Designing a minibinder against 2-aminomuconate deaminase

This site on 2-aminomuconate deaminase from Mycobacteriaceae mixes charged side chains, many of them acidic, with small nonpolar patches spread over helices and loops. A binder has to cover the nonpolar surface while compensating for the water it strips from nearby charges.

Target sequence: MTISYSSPEVGYLDQTAFKKLGFTQNVWAGDTLYLSGIAPFTGGDPEFVVEGIGSMKEQAAFILDILLKLLEAEGLTYSNLVALTVYVTSSEEFFGVAPLLVEAFGDRAPTQTLVGVSELAHPEQRIEITAIAVRG

Starting binder, 90 residues: GVPRDQRFPFLQELMAEQEAEMYARAKEQGYSGEEVKKLEKRFEVHKDVYGLSNEKDMAELKERAEKMTDSQFEALVAAMKNFLERLLKQ

Predicted complex (target, then binder):
């Protein structure tokens, strides 16, 4: 089994931020792609810039855009997604995000687990999404 | 930059311009009536994401936009423009 590591430049975090924080954005294990959780941020060295402050919908739209770009950097698209875990600070607010997910995934939506949490990496952050994809 | 009290009207005009562009591109590409209806539904999701679909959300957007830094406001404008391009590709 081959394991490969990359953090593609897609208008997400600074390349130096991955090194500073000690994680890789995209990791292949054979034909399975594991993506680090995507937050509604840019920058990260020295500071995160929070996108979509005050709106989980705007934050989700940013995250989905970054997710697509990260998949495209690997020659994939949303239809290669098999699993999402969605972390939110408000489950009620998340139900307003559902039309955006329906639009993005259509008939090939991945599995989904929704988890409510008391806080995420930044006080203005309302949502984070981690994902698993496969070749083919 | 856009003065703080003009930020909300600016966002409203941007959304109106994007809606006009959506119809212009649909016409250029020969969309059927059914395809236009699908595109309209997708555009309503876009309006809803950016708080321009109802009076309550618009009041909240106005307040948020007036309080944003210049950099945050520029990022919001860029995000709205980028979202439309992704919407029209599908």
């Amino acid at each position: 089994m081959t394991i490969s590591y990359s953090s593609p430049e897609v208008g997400y975090l600074d390349q130096t931020a991955f090194k500073k924080l000690g994680f890789t954005q995209n990791v292949w294990a054979g034909d399975t792609l594991y993506l680090s959780g995507i937050a509604p941020f840019t920058g990260g060295d020295p500071e995160f810039v929070v996108e979509g402050i005050g709106s989980m919908k705007e934050q989700a739209a940013f995250i989905l855009d970054i997710l697509l770009k990260l998949l495209e950097a690997e020659g994939l698209t949303y239809s290669n997604l098999v699993a999402l875990t969605v972390y939110v600070t408000s489950s009620e607010e998340f139900f307003g995000v559902a039309p955006l997910l329906v639009e993005a995934f259509g008939d090939r939506a991945p599995t989904q687990t929704l988890v409510g949490v008391s806080e995420l990496a930044h006080p203005e952050q309302r949502i984070e999404i981690t994902a698993i994809a496969v070749r083919g | 930059g856009v003065p703080r009290d003009q930020r909300f009207p600016f966002l409203q005009e941007l959304m109106a311009e994007q809606e006009a562009e959506m119809y212009a591109r649909a016409k250029e590409q020969g969309y059927s009536g059914e395809e236009v209806k699908k595109l309209e539904k997708r555009f309503e999701v876009h309006k809803d994401v950016y708080g321009l679909s109802n009076e309550k959300d618009m009041a909240e957007l106005k307040e948020r936009a007036e309080k944003m830094t210049d950099s945050q406001f520029e990022a919001l404008v860029a995000a709205m423009k980028n979202f439309l391009e992704r919407l029209l590709k599908q």

Every structure and binding effect described here is a computational prediction, not a measurement.

At the start, the binder's second helix lies against target K57, E58, P99, L100 and E103. Its third helix reaches E58 and the target loop at I53 and G54, and its fourth meets target D65 and L100. Each step is made on the best design so far and compared with it.

Step 1 is R64F, and its predicted effect, in a word, is worse. Binder R64, on the third helix, hydrogen-bonds to the backbone of target I53, rests against G54 and forms a salt bridge with E58. Phenylalanine offers neither charge nor a side-chain donor, which probably explains the loss, although the variant cannot be placed reliably on the target.

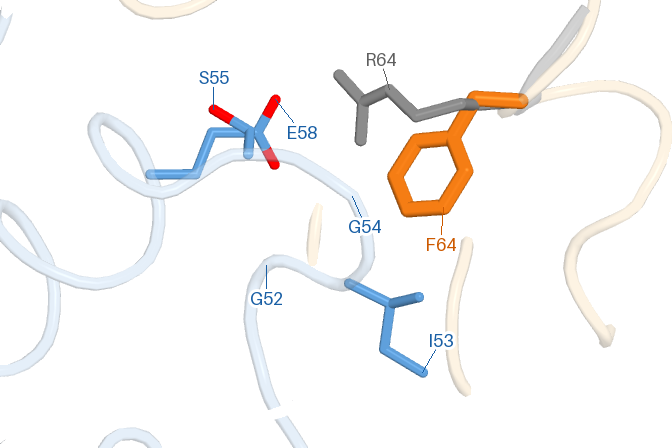
R64F overlaid on the earlier pose near target I53, G54 and E58, with the old side chain gray, the new one orange and target residues blue. Throughout, dashed lines are the polar contacts of just the one model drawn; the text counts only contacts that most of the models share.

Step 2, R86L, reduces predicted binding in this binder. On the fourth helix, R86 pairs with target D65, a salt bridge that leucine cannot make. The variant has no dependable pose, so it is unclear whether the missing charge or the added nonpolar group matters more.

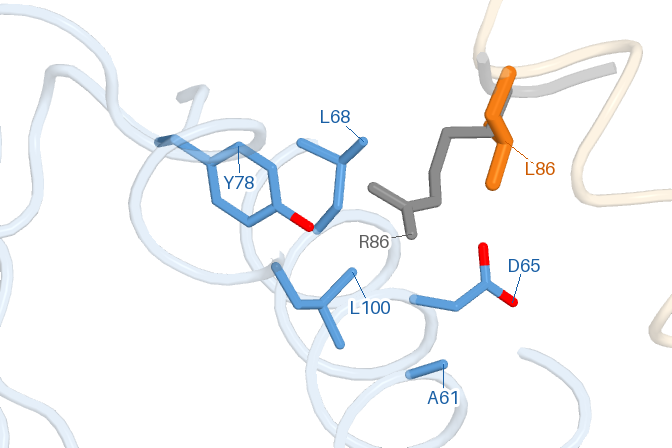
R86L overlaid on the earlier pose, near target A61, D65 and L68.

In step 3, the A75R variant is predicted to bind more tightly than the best design so far. Alanine on the fourth helix only grazes target E51, whereas arginine forms a salt bridge with it and lies against target V49. A long side chain with a positive tip seems well matched to this partly acidic, partly nonpolar loop. The swap is kept.

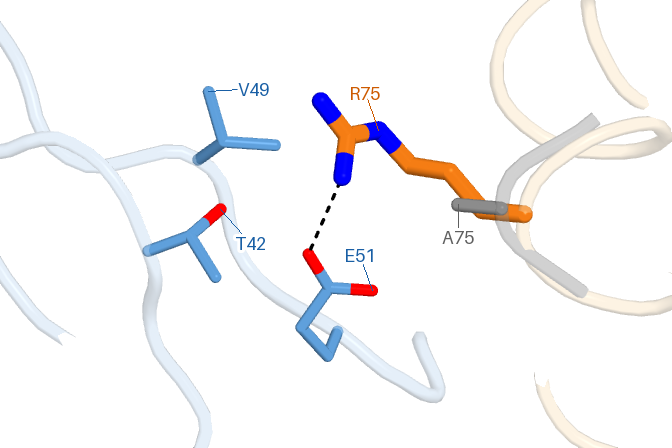
A75R with target T42, V49 and E51.

Should step 4's R42K, V49R and R64Y be adopted, the target is expected to be held far more weakly. No trustworthy pose emerges. Beforehand, binder R42 pairs with target E103, binder V49 sits among target K57, E58 and L100, and binder R64 holds the loop. Crowding at 49 and lost charge at 64 are both plausible causes, but the swaps cannot be separated, and none is kept.

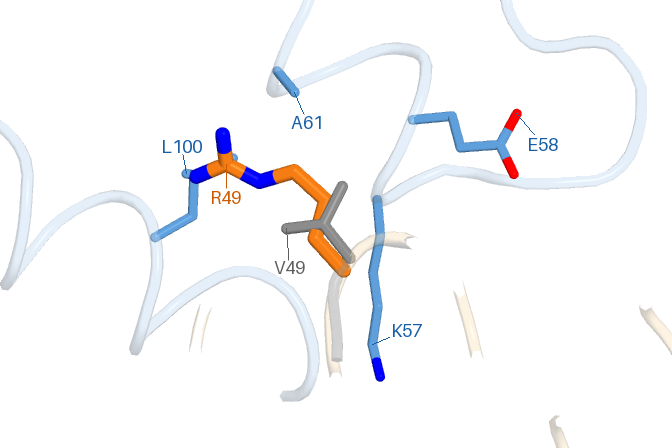
Binder V49R overlaid on the earlier pose, with target K57, E58, A61 and L100.

Step 5 brings A20K, K27R and Q72E: a better binder, by prediction. Positions 20 and 27, on the first helix, have no lasting contact with the target before or after. At binder position 72, glutamate settles against target I53, which glutamine only brushed. That is the visible difference, but it does not establish which swap helps. All three are carried forward.

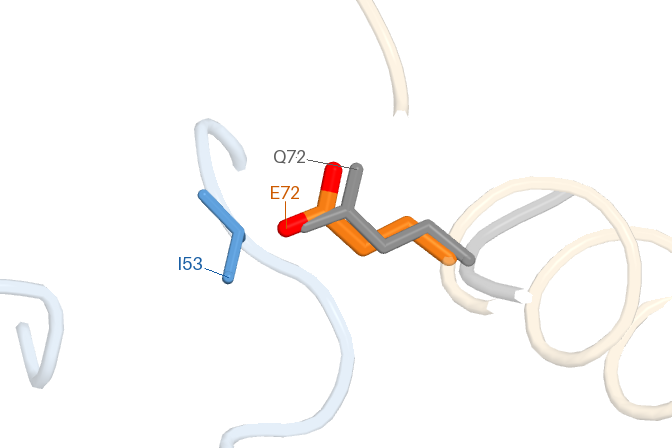
Binder Q72E beside target I53.

Think of step 6, V45F, as a large downgrade to modelled binding. Valine on the second helix fits against target P99 and L100. Phenylalanine leaves them for E103, and binder V49 also loses touch with target K57. The ring is probably too bulky to sit where valine does, so valine stays.

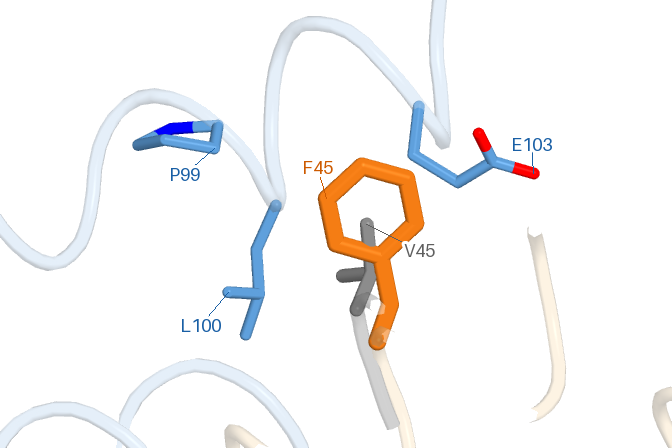
V45F with target P99, L100 and E103.

Step 7 is R64K, and the prediction, in brief, is far worse. Lysine keeps the hydrogen bond to the target's I53 backbone and the salt bridge with E58, but no longer lies against G54. Elsewhere, binder E72 comes off target I53, while binder R86 gains contact with target L68. Charge alone appears insufficient, and the reach and flat guanidinium group of arginine may be what seats the loop.

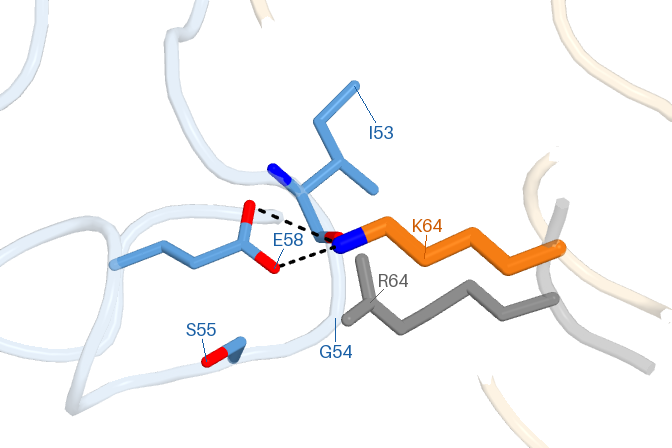
R64K with target I53, G54, S55 and E58.

In step 8, E72N, R75V and Q90R together sharply reduce predicted binding. The swaps replace the binder residues that meet target I53, V49 and E51, along with a terminal glutamine that has no regular partner. Valine cannot preserve the salt bridge to E51, which may contribute, but with combined swaps and no reliable pose the cause stays open.

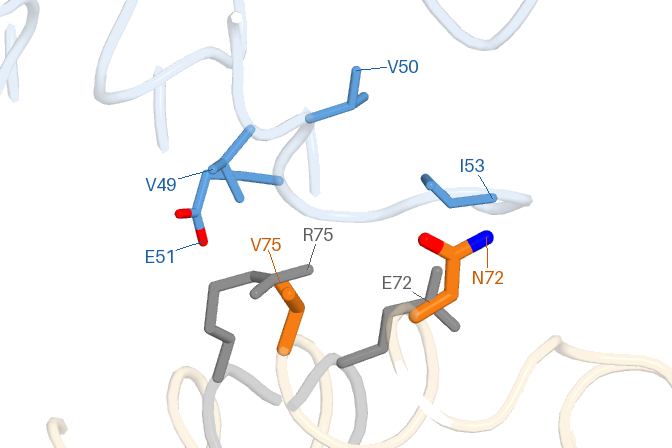
Binder R75V and E72N with target V49, V50, E51 and I53.

Step 9's variant, with E72Q, R75Q and R86N, is computed to bind far less tightly than the best design so far. Its placement is also uncertain. Binder R86 has no stable contact in the parent model at this stage, so suspicion falls on positions 72 and 75, which face the target loop. Glutamine at 75 lacks the charge to pair with target E51, though its effect is not isolated.

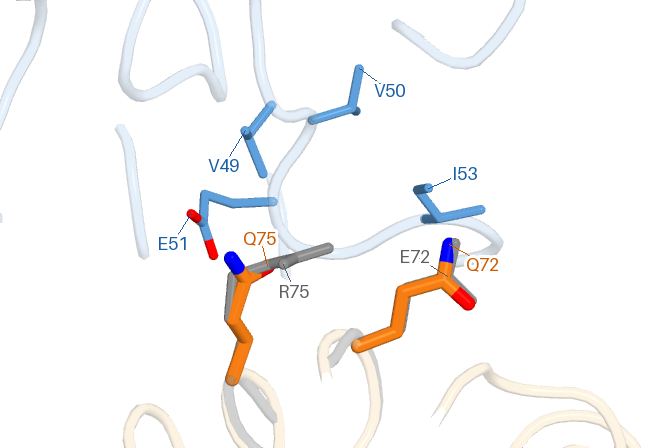
Binder R75Q and E72Q overlaid on the earlier pose, with target V49, E51 and I53.

With step 10's F83R in place, the target is expected to be held more tightly. Binder F83 touches target L100 in the starting design but by now has no consistent partner. Arginine reaches target E103 and forms a salt bridge. Binder R86 also gains a bridge to target E72, and binder D48 replaces V49 in packing against target K57. Turning an idle ring into a charge pair is the likely benefit, and the swap is kept.

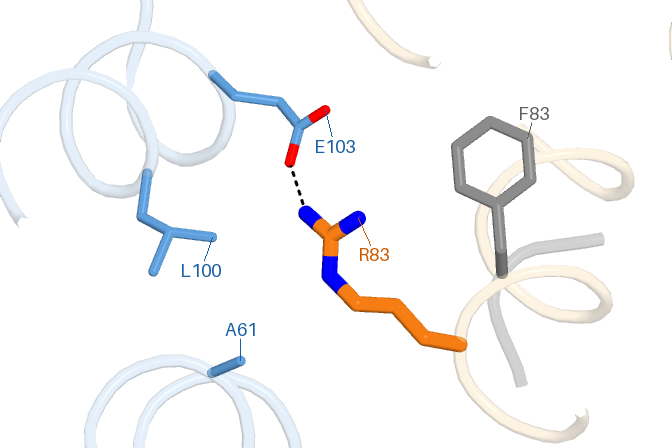
F83R with target A61, L100 and E103.

Step 11 is R64V: a far worse binder in the prediction. Short, nonpolar valine loses all of arginine's contacts with target I53, G54 and E58, and the bridge from binder R86 to target E72 goes too. As with the other replacements here, the result suggests that this position needs both length and polar chemistry.

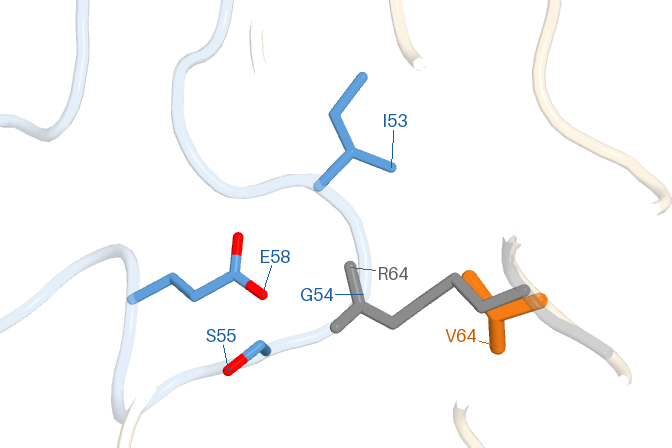
R64V with target I53, G54, S55 and E58.

Step 12, V45W, counts as a downgrade to predicted binding. Binder V45 now touches target P99, L100 and E103. Tryptophan keeps P99 and E103 but misses L100, and binder D48 stops packing against target K57. Phenylalanine also loses L100 and disturbs packing at K57, which suggests that a large ring shifts the way the second helix lies.

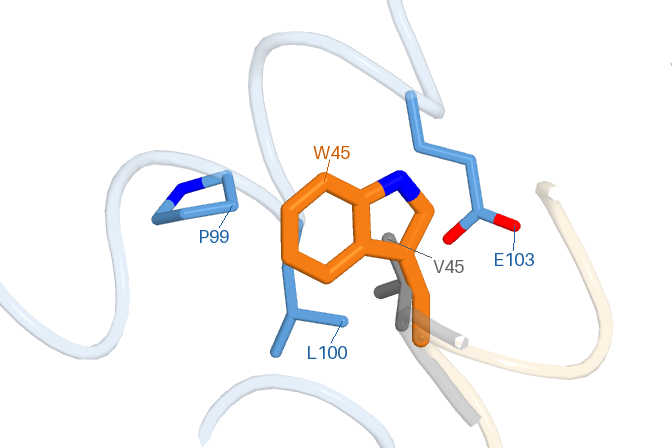
V45W with target P99, L100 and E103.

Step 13 combines R42N, V45Y and L76H, and the computed verdict is far worse. Binder H76 gains a hydrogen bond to target E58, which leucine hardly reached. However, N42 gives up the salt bridge to target E103, Y45 misses target L100, and binder D48 loses its packing on target K57. The new bond apparently cannot offset these losses, whose separate costs are unknown.

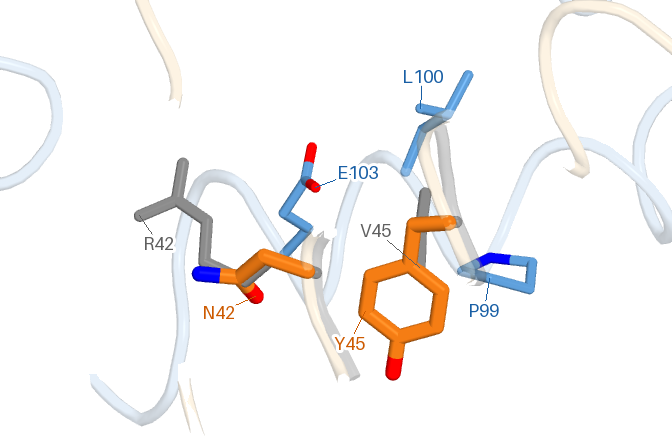
V45Y and R42N with target P99, L100 and E103.

In step 14, binder M58E leaves predicted binding essentially unaltered. Neither methionine nor glutamate at this third-helix position makes sustained contact with the target, which fits the lack of effect. The swap is not carried forward.

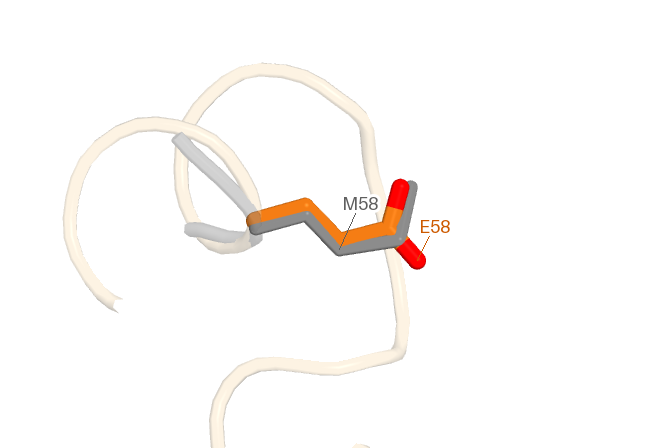
Binder M58E, with no target residue close enough to be drawn.

The R83A variant of step 15 is predicted to bind less tightly than the best design so far. Alanine cannot reach target E103, and binder R86 loses its bridge to target E72, while binder V49 returns to target K57. This largely reverses the contact changes of step 10 and suggests that arginine itself helps, beyond simply removing the phenylalanine.

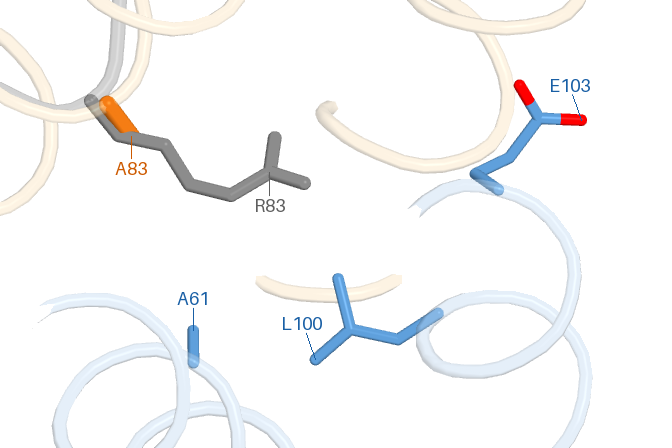
R83A with target A61, L100 and E103.

Should R42N, V45K and R86W be adopted in step 16, the modelled hold on the target is far weaker. Binder N42 only skims target E103, K45 leaves target P99 and L100, and D48 no longer packs against target K57. Binder W86 trades arginine's salt bridges with target D65 and E72 for a hydrogen bond to Y78 and packing against Y78, E103 and A104. Those new contacts seem poor compensation, though no single swap can be blamed.

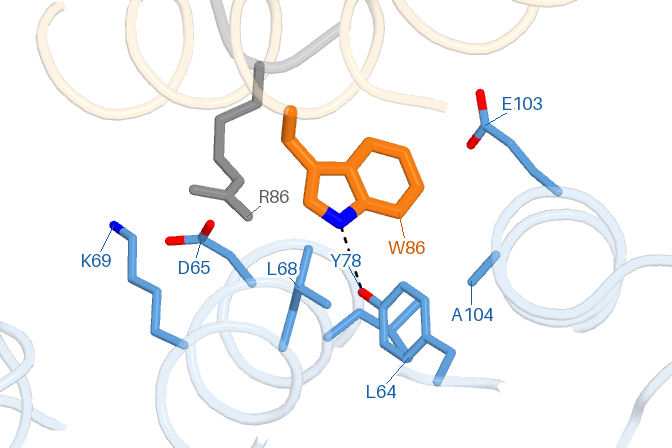
R86W with target D65, L68, Y78, E103 and A104.

Step 17 brings R64P, E72R and R75S: a far worse predicted binder. Binder R72 still lies against target I53, but P64 loses its hold on the target, and S75 retains only a glancing contact with target E51. A salt bridge from binder D57 to target K57 also disappears. Losing much of the grip on the loop is a likely cause, and proline may additionally distort the third helix.

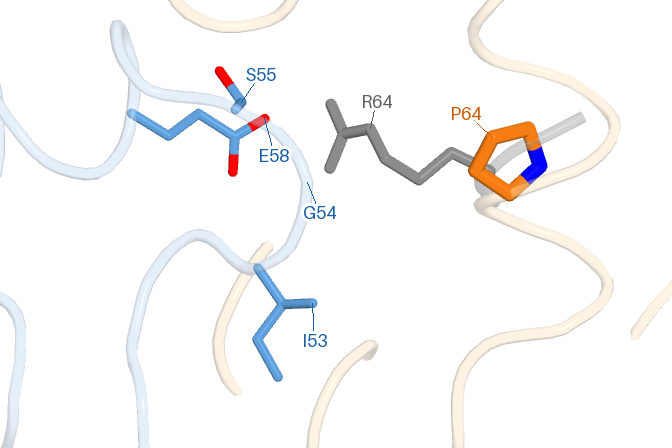
R64P with target I53, G54, S55 and E58.

Think of step 18, R86H, as roughly neutral for predicted binding. Binder R86 bridges to target D65 and E72 and rests on L68, whereas histidine just brushes D65 and L68. The contacts do not readily explain why so little changes. Arginine also sits near the like charge of target K69, so relief of that repulsion may offset the loss. Arginine is retained.

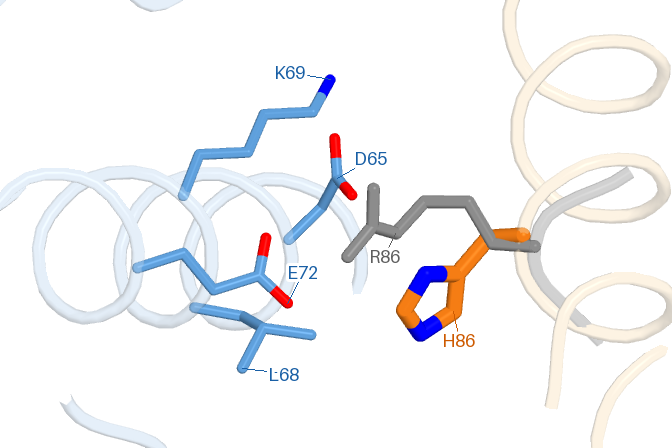
R86H with target D65, L68, K69 and E72.

The best design overall is the one from step 10, carrying A20K, K27R, Q72E, A75R and F83R. It is predicted to bind far better than the start, and its interface is modelled with confidence.

Final sequence: GVPRDQRFPFLQELMAEQEKEMYARAREQGYSGEEVKKLEKRFEVHKDVYGLSNEKDMAELKERAEKMTDSEFERLVAAMKNRLERLLKQ

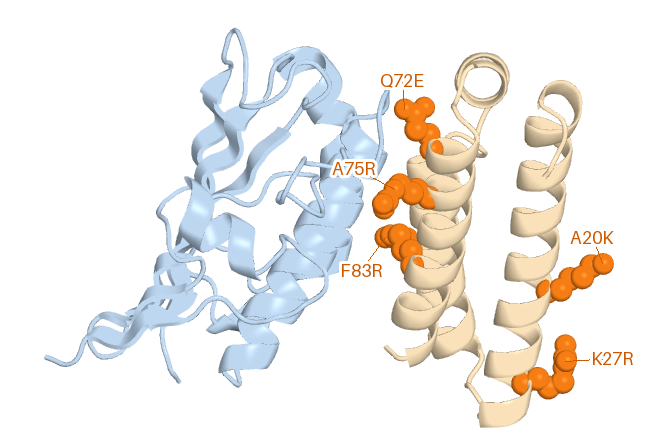
The final complex, with the target pale blue, the binder pale orange and the side chains that differ from the start shown as orange spheres.

The predictions favor a binder that meets this target's acidic groups with arginines and its nonpolar patch with compact side chains. Binder R64 has the strongest support, linking target E58 to the loop at I53 and G54 in a way that even lysine does not reproduce. Single swaps also support R75 facing target E51 and R83 facing target E103. Binder R42 against target E103, V49 against target E58 and L100, and E72 against target I53 are worth preserving, although they are changed only in combinations. Binder D48 and D57, which pair with target K57, and Y50, which rests on target E58, are untested.

At binder position 45, the predictions favor valine against target P99 and L100. Position 86 is less settled, since histidine is tolerated while leucine, in an earlier background, is not. The things to avoid are aromatic bulk at 45, replacing R64, and trading the arginines at 75 and 83 for short or uncharged side chains.